# Side-chain replacements in a minibinder against a Corynebacterium cupin

The target is a cupin type-2 domain-containing protein from Corynebacterium: MGRNSRPPGGGRCTPRPPCLGLRWEVTNPDQRSEETEDMNTDIPGLSVVELPDTVATPDPGRTLPATRRILKAEGVDLISFTFSPGQVLGEHHTAHPVTIQCLDGEIDLVLADTTVRLRQGTLLHLEAGITHHVQATPEATEPATILVSLLTGHREVK

The starting design is a 66-residue minibinder: MSRLERRVIRRIRREGRQLREGLGGDSEVIARIRRVRDAPPDDLRFTVYLILDGDLIFVFPVRERQ

The two are predicted to dock like this:
Amino acid sequence: MGRNSRPPGGGRCTPRPPCLGLRWEVTNPDQRSEETEDMNTDIPGLSVVELPDTVATPDPGRTLPATRRILKAEGVDLISFTFSPGQVLGEHHTAHPVTIQCLDGEIDLVLADTTVRLRQGTLLHLEAGITHHVQATPEATEPATILVSLLTGHREVK
Amino acid sequence: MSRLERRVIRRIRREGRQLREGLGGDSEVIARIRRVRDAPPDDLRFTVYLILDGDLIFVFPVRERQ
């Protein structure tokens, strides 16, 4: 459906019913990712990442943590989150089992009635489908970073 | 469309943009939003599916009451 110029006024009611099953797809800027390559990544089947150089830089002043996809490889998808004070990744579950590792600072992972505090060096595994949220600790004065490894193999949970 | 529904959809879109900023790069990021039909009209419930490069990764239940 060719659109259509859009008038610059707000208040237009476009015919598509927007309410059910909304979906949008974004065109990526072609090269917004920082270069994360290491000299020895040319070996077939081997990927090397220097995490201190690639994790998300703090982005305070918003509700969500700073987010950066670190690596997509066979069997794993690595995403970093850096939580400035007050930031929360709201309640959700993952479609794959995950590991969550705290790389710097402290982070609270909140399950039903249980809170697990992760500090640097803490690693946990969470099965797919387990509802949780992740947040900066209430005491936080500095950013904290976690690495999430989604174990994507050939298995998904709906 | 109700005022409550518009408010929750705006929140979903805002949060989706924030996540996409870090996940985008060379990745295709799609958010699919589904409304839960059996919820009362003053307690709207949605499920947001975040799909990265064709893989379902995150599932967010979203609730708006009042």

The site spans several target strands and loops. Binder helix 1 lies along target R62, L64, T67 and R69. Binder strand 3 forms backbone hydrogen bonds with target H93 and A95, and rests side chains on target I79, L89, H92 and L150.

All structures and binding effects described here come from computation, not measurement. Each step makes replacements in the running best, initially the starting design.

## Step 1: L23->Y

With L23->Y, predicted binding is weaker. Binder L23, in helix 1, sits against target T67 and I79. Tyrosine keeps the first contact but trades the second for target R69 as the binder shifts, suggesting that leucine fits this partly nonpolar patch better.

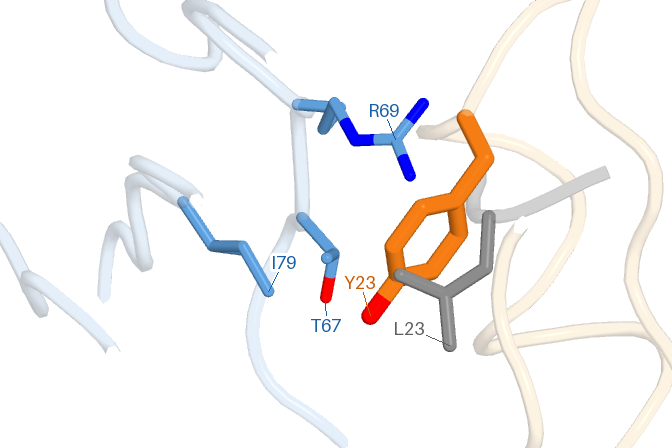
L23->Y is shown with the old side chain gray, the new one orange, and target T67, R69 and I79 blue. Each close-up shows one of several predicted models, with close polar atoms joined by dashes; a bond that most other predictions lack is treated as absent in the text.

## Step 2: A31->S

A31->S ranks far worse. The alanine, in strand 1, only grazes target L22 and W24, yet the serine variant cannot be placed reliably on the target. Such light contacts do not explain so large a loss.

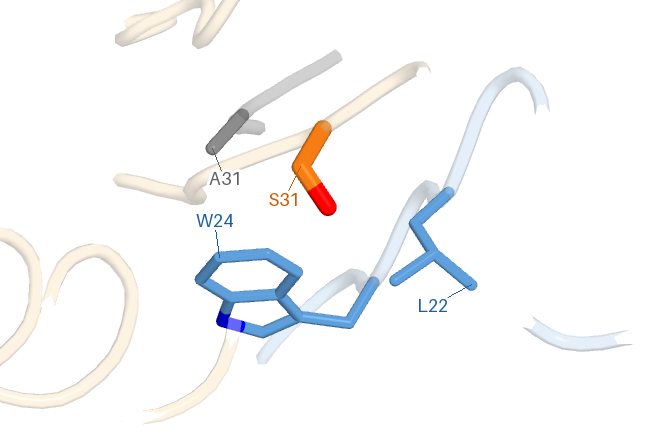
A31->S is overlaid on the earlier pose beside target L22 and W24.

## Step 3: D53->W

D53->W is predicted to diminish binding greatly. The loop aspartate forms a salt bridge with target R69, whereas the variant has no dependable binding orientation. A bulky, uncharged ring probably suits this basic surface poorly.

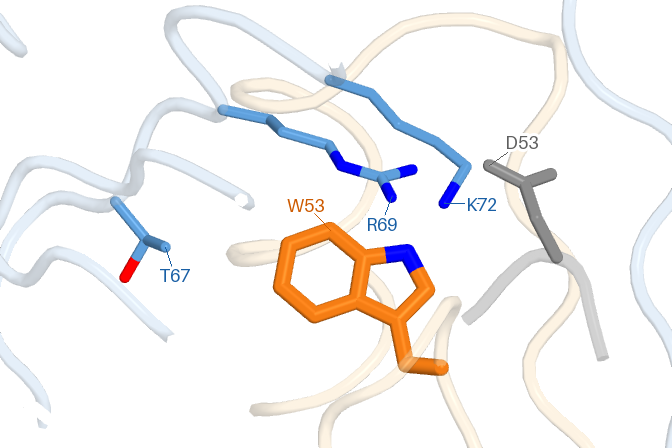
D53->W is overlaid on the earlier pose near target T67, R69 and K72.

## Step 4: L19->S/A31->M/I57->W

L19->S/A31->M/I57->W comes out far behind in the prediction. In helix 1, serine gives up most of leucine's contact with target L64, while binder M31 only brushes target W24. In strand 3, tryptophan keeps isoleucine's contacts with target A95 and L150 and also reaches target D77, I79 and V148. The binder sits differently, and no single replacement can be blamed, but added contacts clearly do not guarantee improvement.

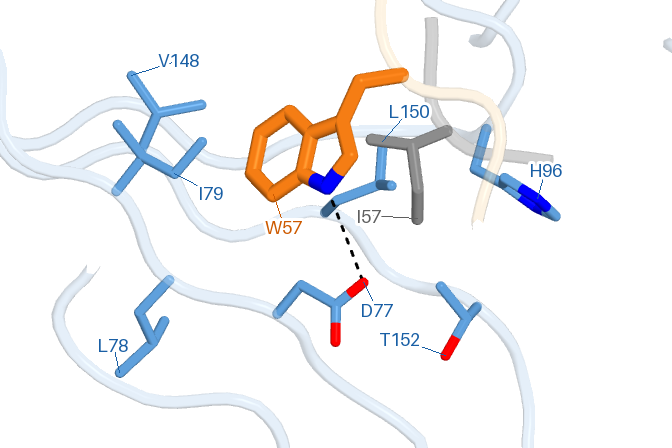
I57->W appears among target residues including D77, I79, V148 and L150.

## Step 5: I33->L

The I33->L variant is expected to be a much weaker binder. Isoleucine in strand 1 touches target L22; with leucine, the binder's placement becomes uncertain. The two residues are equal in size, so isoleucine's beta branching, which favors strands, may be what matters.

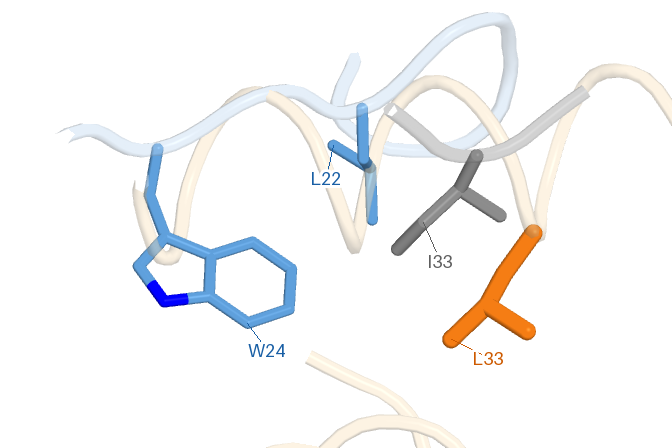
I33->L is overlaid on the earlier pose beside target L22 and W24.

## Step 6: D43->E

D43->E ranks better and becomes the running best. This strand 2 side chain keeps its charge and grows by one methylene group. The binder shifts, but neither residue touches the target consistently, so direct contacts leave the gain unexplained.

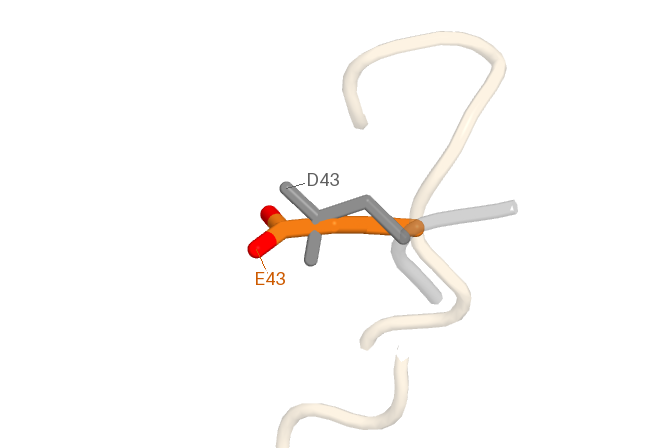
D43->E is shown with no target residue close enough to draw.

## Step 7: E15->D/D53->A/F58->H

Predicted binding is far weaker with E15->D/D53->A/F58->H. Beforehand, binder E15 rests on target L64, binder D53 engages target R69 and K72, and binder F58, in strand 3, nestles among target I79, F81, H92 and T94. Afterward, no reliable arrangement emerges. Removing an acid beside basic residues and putting a polar ring against nonpolar ones are both plausible causes.

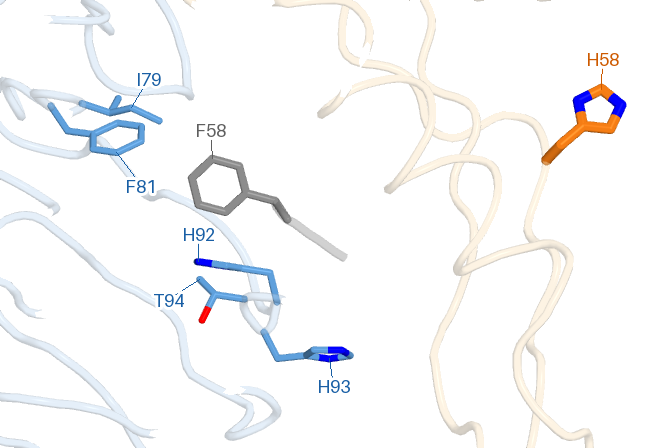
F58->H is overlaid on the earlier pose among target I79, F81, H92, H93 and T94.

## Step 8: L56->Y

L56->Y comes out behind in the prediction. The strand 3 leucine touches target A95 and hydrogen-bonds through its backbone to target H96. Tyrosine instead meets target I79, T94 and V148. The backbone bond to target A95 passes from binder I57 to binder D55, suggesting that the strand slips into a less favorable alignment.

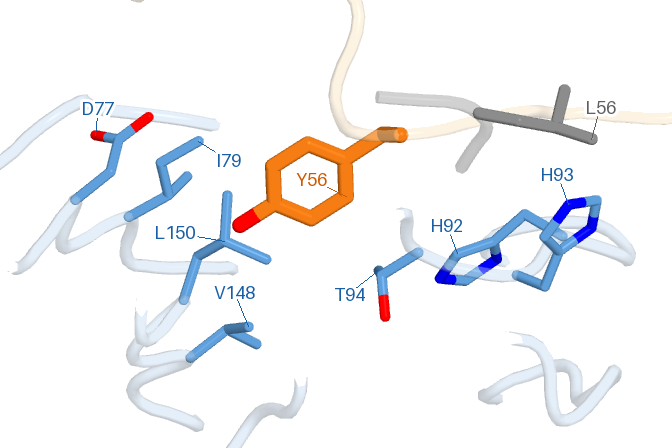
L56->Y appears near target I79, T94 and V148, with the old binder overlaid on the new pose.

## Step 9: E15->M/Q18->H/P61->H

E15->M/Q18->H/P61->H is predicted to boost binding, and all three replacements carry forward. In helix 1, methionine keeps the contact with target L64. Binder H18 retains glutamine's packing and adds hydrogen bonds to target R62 and the backbone of target P65.

In strand 3, proline simply rests against target E91. Binder H61 adds a backbone bond to that residue, touches target H92 and hydrogen-bonds to target H93. Proline lacks a backbone NH, so replacing it plausibly extends the strand pairing, although its contribution is not isolated.

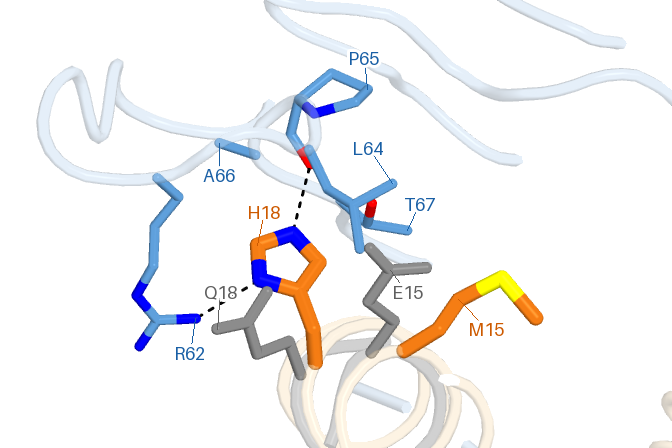
Q18->H and E15->M appear near target R62, L64 and P65, with the old binder overlaid on the new pose.

## Step 10: M15->E/G16->M/I51->Y

M15->E/G16->M/I51->Y comes out ahead in the prediction and becomes the running best. The restored glutamate still touches target L64. Binder positions 16, in helix 1, and 51, in strand 2, make no lasting target contact before or after, and binder H18 loses its new hydrogen bonds. The contacts do not explain the gain, though replacing a flexible glycine may steady the helix.

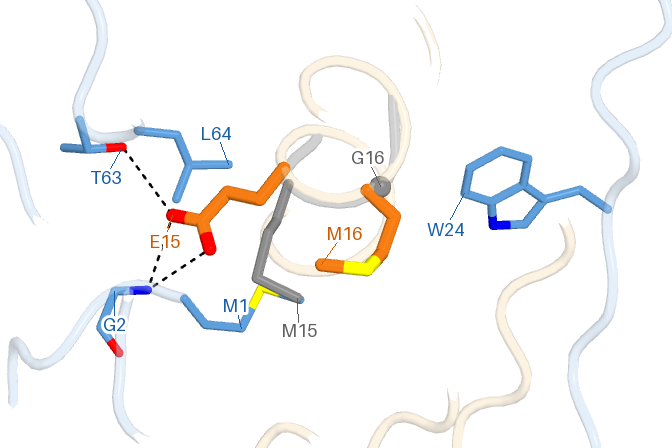
M15->E and G16->M appear near target W24, T63 and L64, with the old binder overlaid on the new pose.

## Step 11: L19->M/G22->N/I30->Y

L19->M/G22->N/I30->Y ranks worse. Binder L19 lies against target L64 and T67, whereas methionine only skims target L64 and L89. In helix 1, asparagine touches target T67 but loses glycine's backbone bond to target R69. Binder position 30, in strand 1, stays off the interface. A side chain at position 22 may hinder the helix's close approach, consistent with binder L23 leaving target I79.

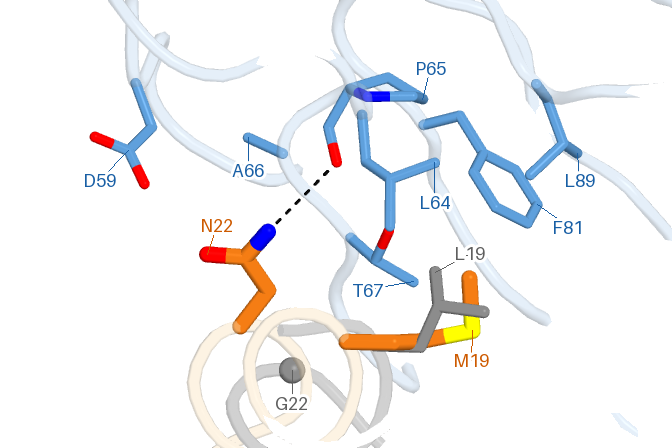
G22->N and L19->M appear with target residues including L64, T67 and L89.

## Step 12: L19->M/R20->M/I33->V

Predicted binding is about the same with L19->M/R20->M/I33->V, so the running best stays. This time binder M19 preserves leucine's contacts with target L64 and T67, suggesting that methionine alone does not account for the previous loss. Binder positions 20, in helix 1, and 33 have no persistent target contact in either design. Valine also retains isoleucine's beta branching.

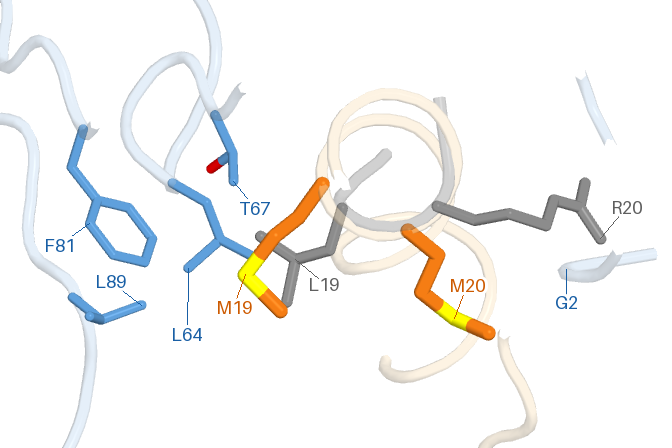
L19->M and R20->M appear near target L64, T67 and F81, with the old binder overlaid on the new pose.

## Step 13: H18->E/R20->M/S27->A

H18->E/R20->M/S27->A ranks about level and is not kept. Where histidine leans on target R62, glutamate adds a salt bridge and a backbone hydrogen bond. Alanine removes the loop serine's hydrogen bond to target R69, and binder position 20 remains uninvolved. Gains and losses may cancel, or each may count for little.

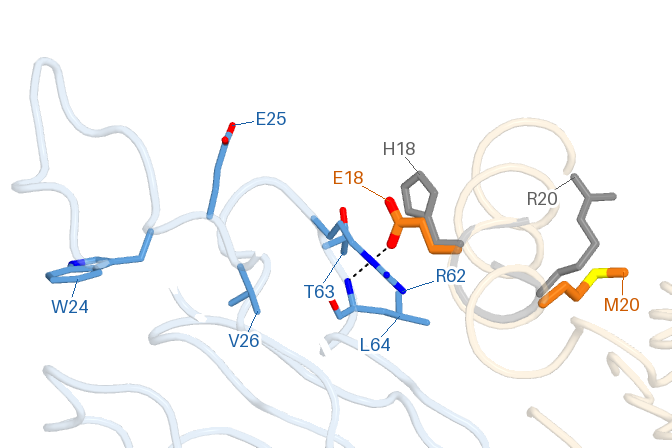
H18->E and R20->M appear with target residues including W24, V26, R62 and L64.

## Step 14: M16->L/D55->T/F60->S

M16->L/D55->T/F60->S is predicted to diminish binding sharply. In strand 3, threonine loses aspartate's hydrogen bond to target H96, though it also removes a negative charge near target D77. Serine gives up phenylalanine's packing against target L89 and H92, leaving only glancing contacts. Binder position 16 stays off the interface. The lost aromatic packing is a likely contributor, but it is not tested alone.

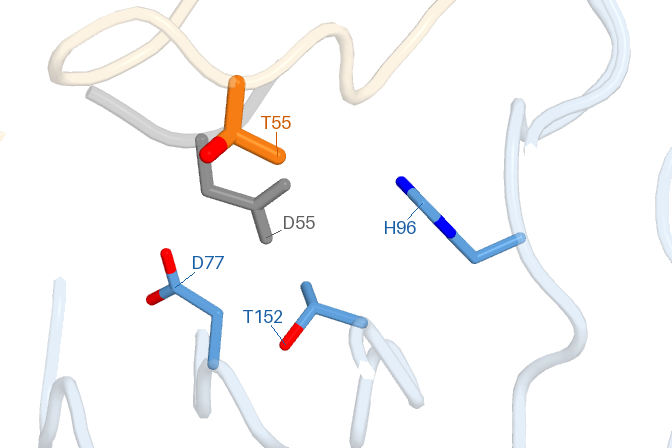
D55->T appears beside target D77, H96 and T152.

## Step 15: V36->I

V36->I leaves predicted binding essentially unchanged and is not carried forward. Neither residue at this loop position makes sustained contact with the target, so the extra carbon probably has little to act on.

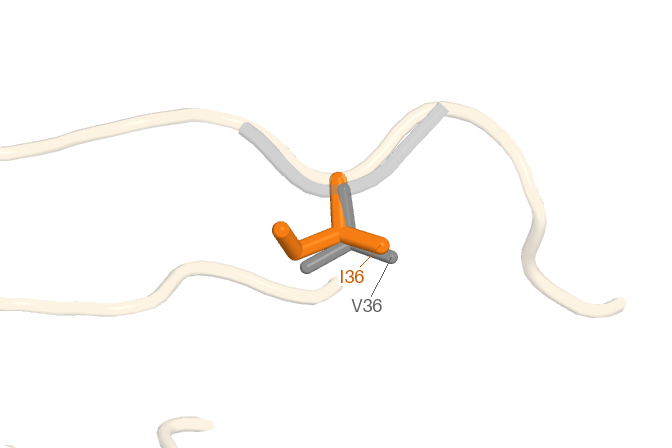
V36->I is shown with no target residue near enough to include.

## Step 16: M1->Q/R20->L/F60->W

The M1->Q/R20->L/F60->W variant is expected to be a weaker binder. Binder positions 1 and 20 have no regular target partner before or after, and tryptophan meets target L89 and H92 just as phenylalanine does. However, helix 1 loses the contacts of binder E15 with target L64 and binder E21 with target R62. The larger ring may nudge the binder into a poorer fit.

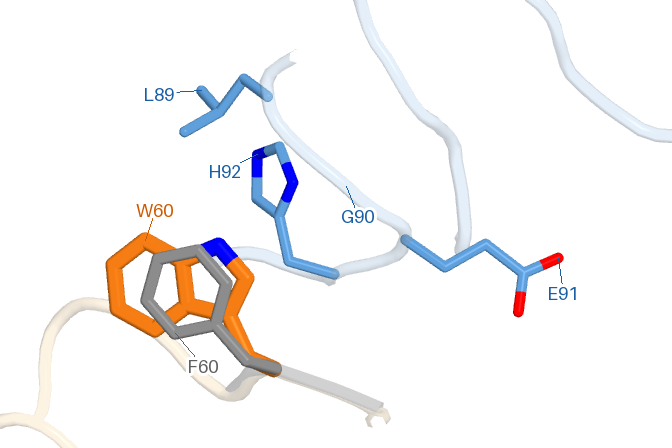
F60->W appears near target L89, G90, E91 and H92, with the old binder overlaid on the new pose.

## Step 17: R13->I/D26->E/L56->Q

With R13->I/D26->E/L56->Q, predicted binding is weaker. Binder I13, in helix 1, and E26, in a loop, gain only faint contacts with target L22 and R69, respectively. Glutamine still touches target A95, but the backbone bond to target H96 disappears. Tyrosine at position 56 loses that bond too, so leucine may help seat this end of the strand.

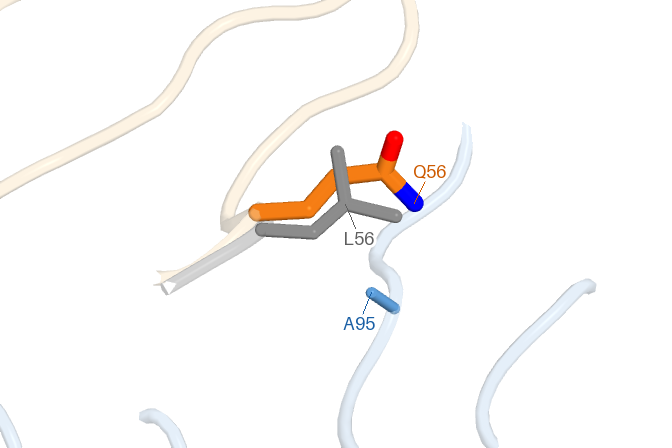
L56->Q appears beside target A95.

## Step 18: E21->T/V48->F/V59->S

E21->T/V48->F/V59->S ranks far worse. Threonine removes a helix 1 salt bridge to target R62, while binder position 48, in strand 2, stays clear of the target. In strand 3, serine keeps valine's backbone bond and packing with target H93. The same salt bridge vanishes in steps 12 and 13 without a net penalty, so a disturbed binder sheet may be the better explanation.

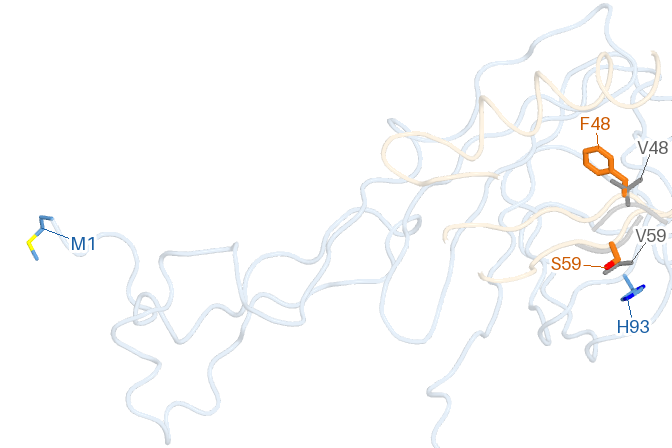
V59->S and V48->F appear with target M1 and H93.

## Step 19: M1->L/H18->E/D53->E

M1->L/H18->E/D53->E comes out roughly even in the prediction and is not kept. Binder position 1 remains out of contact. Binder E18 keeps histidine's packing with target R62 and adds hydrogen bonds to target R62, T63 and L64. Binder E53 still touches target K72 but loses the salt bridge to target R69. Either that bridge is dispensable while an acid remains, or the new bonds compensate.

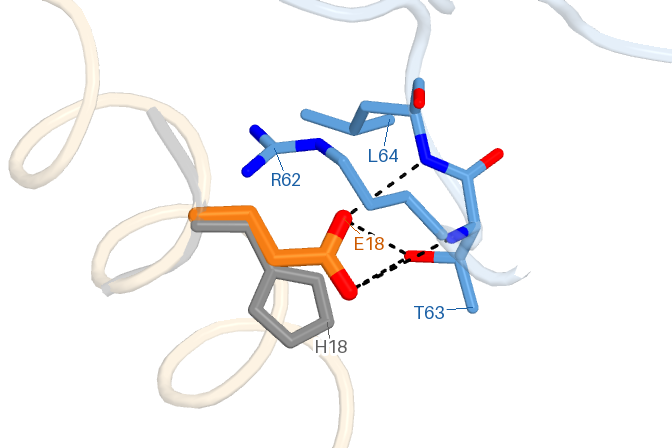
H18->E appears beside target R62, T63 and L64.

## The best design

The design from step 10 is the best overall: MSRLERRVIRRIRREMRHLREGLGGDSEVIARIRRVRDAPPDELRFTVYLYLDGDLIFVFHVRERQ

It carries G16->M/Q18->H/D43->E/I51->Y/P61->H, ranks far better than the start, and has a confidently predicted interface. That interface also includes a salt bridge from binder R63 to target E91.

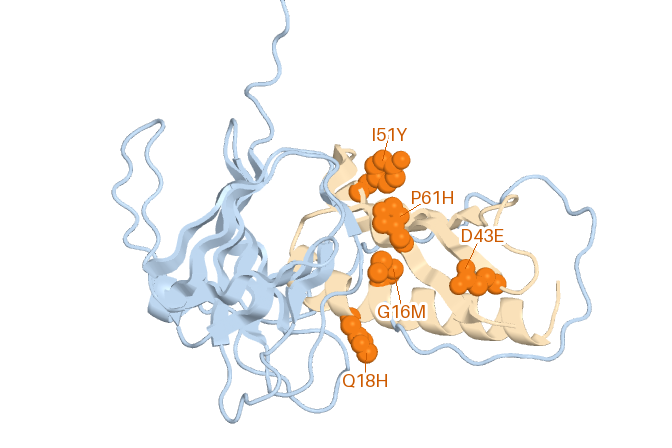
The whole complex shows the target in pale blue and the binder in pale orange, with side chains that differ from the start as orange spheres.

## What this target wants from a binder

The predictions favor a strand that pairs with the target backbone, joining binder I57, V59 and H61 to target A95, H93 and E91, respectively. They favor leucine at binder position 56 and phenylalanines at 58 and 60, whose rings cover target I79, F81, L89 and L150. Histidine appears preferable to proline at binder position 61. Most of these preferences are inferred from grouped replacements.

On the binder helix, the favored pattern is leucine or methionine at 19, glycine at 22 and leucine at 23, with histidine or glutamate at 18 facing target R62. An acid at binder position 53 suits the basic patch around target R69 and K72. Away from the interface, the predictions favor binder E43 and, as part of a group, M16 with Y51.

They argue against tyrosine at binder positions 23 and 56, tryptophan at 53 and, less certainly, polar substitutes for the hydrophobic residues of strand 3. Even modest changes in strand 1 call for care, since A31->S and I33->L each greatly diminish predicted binding.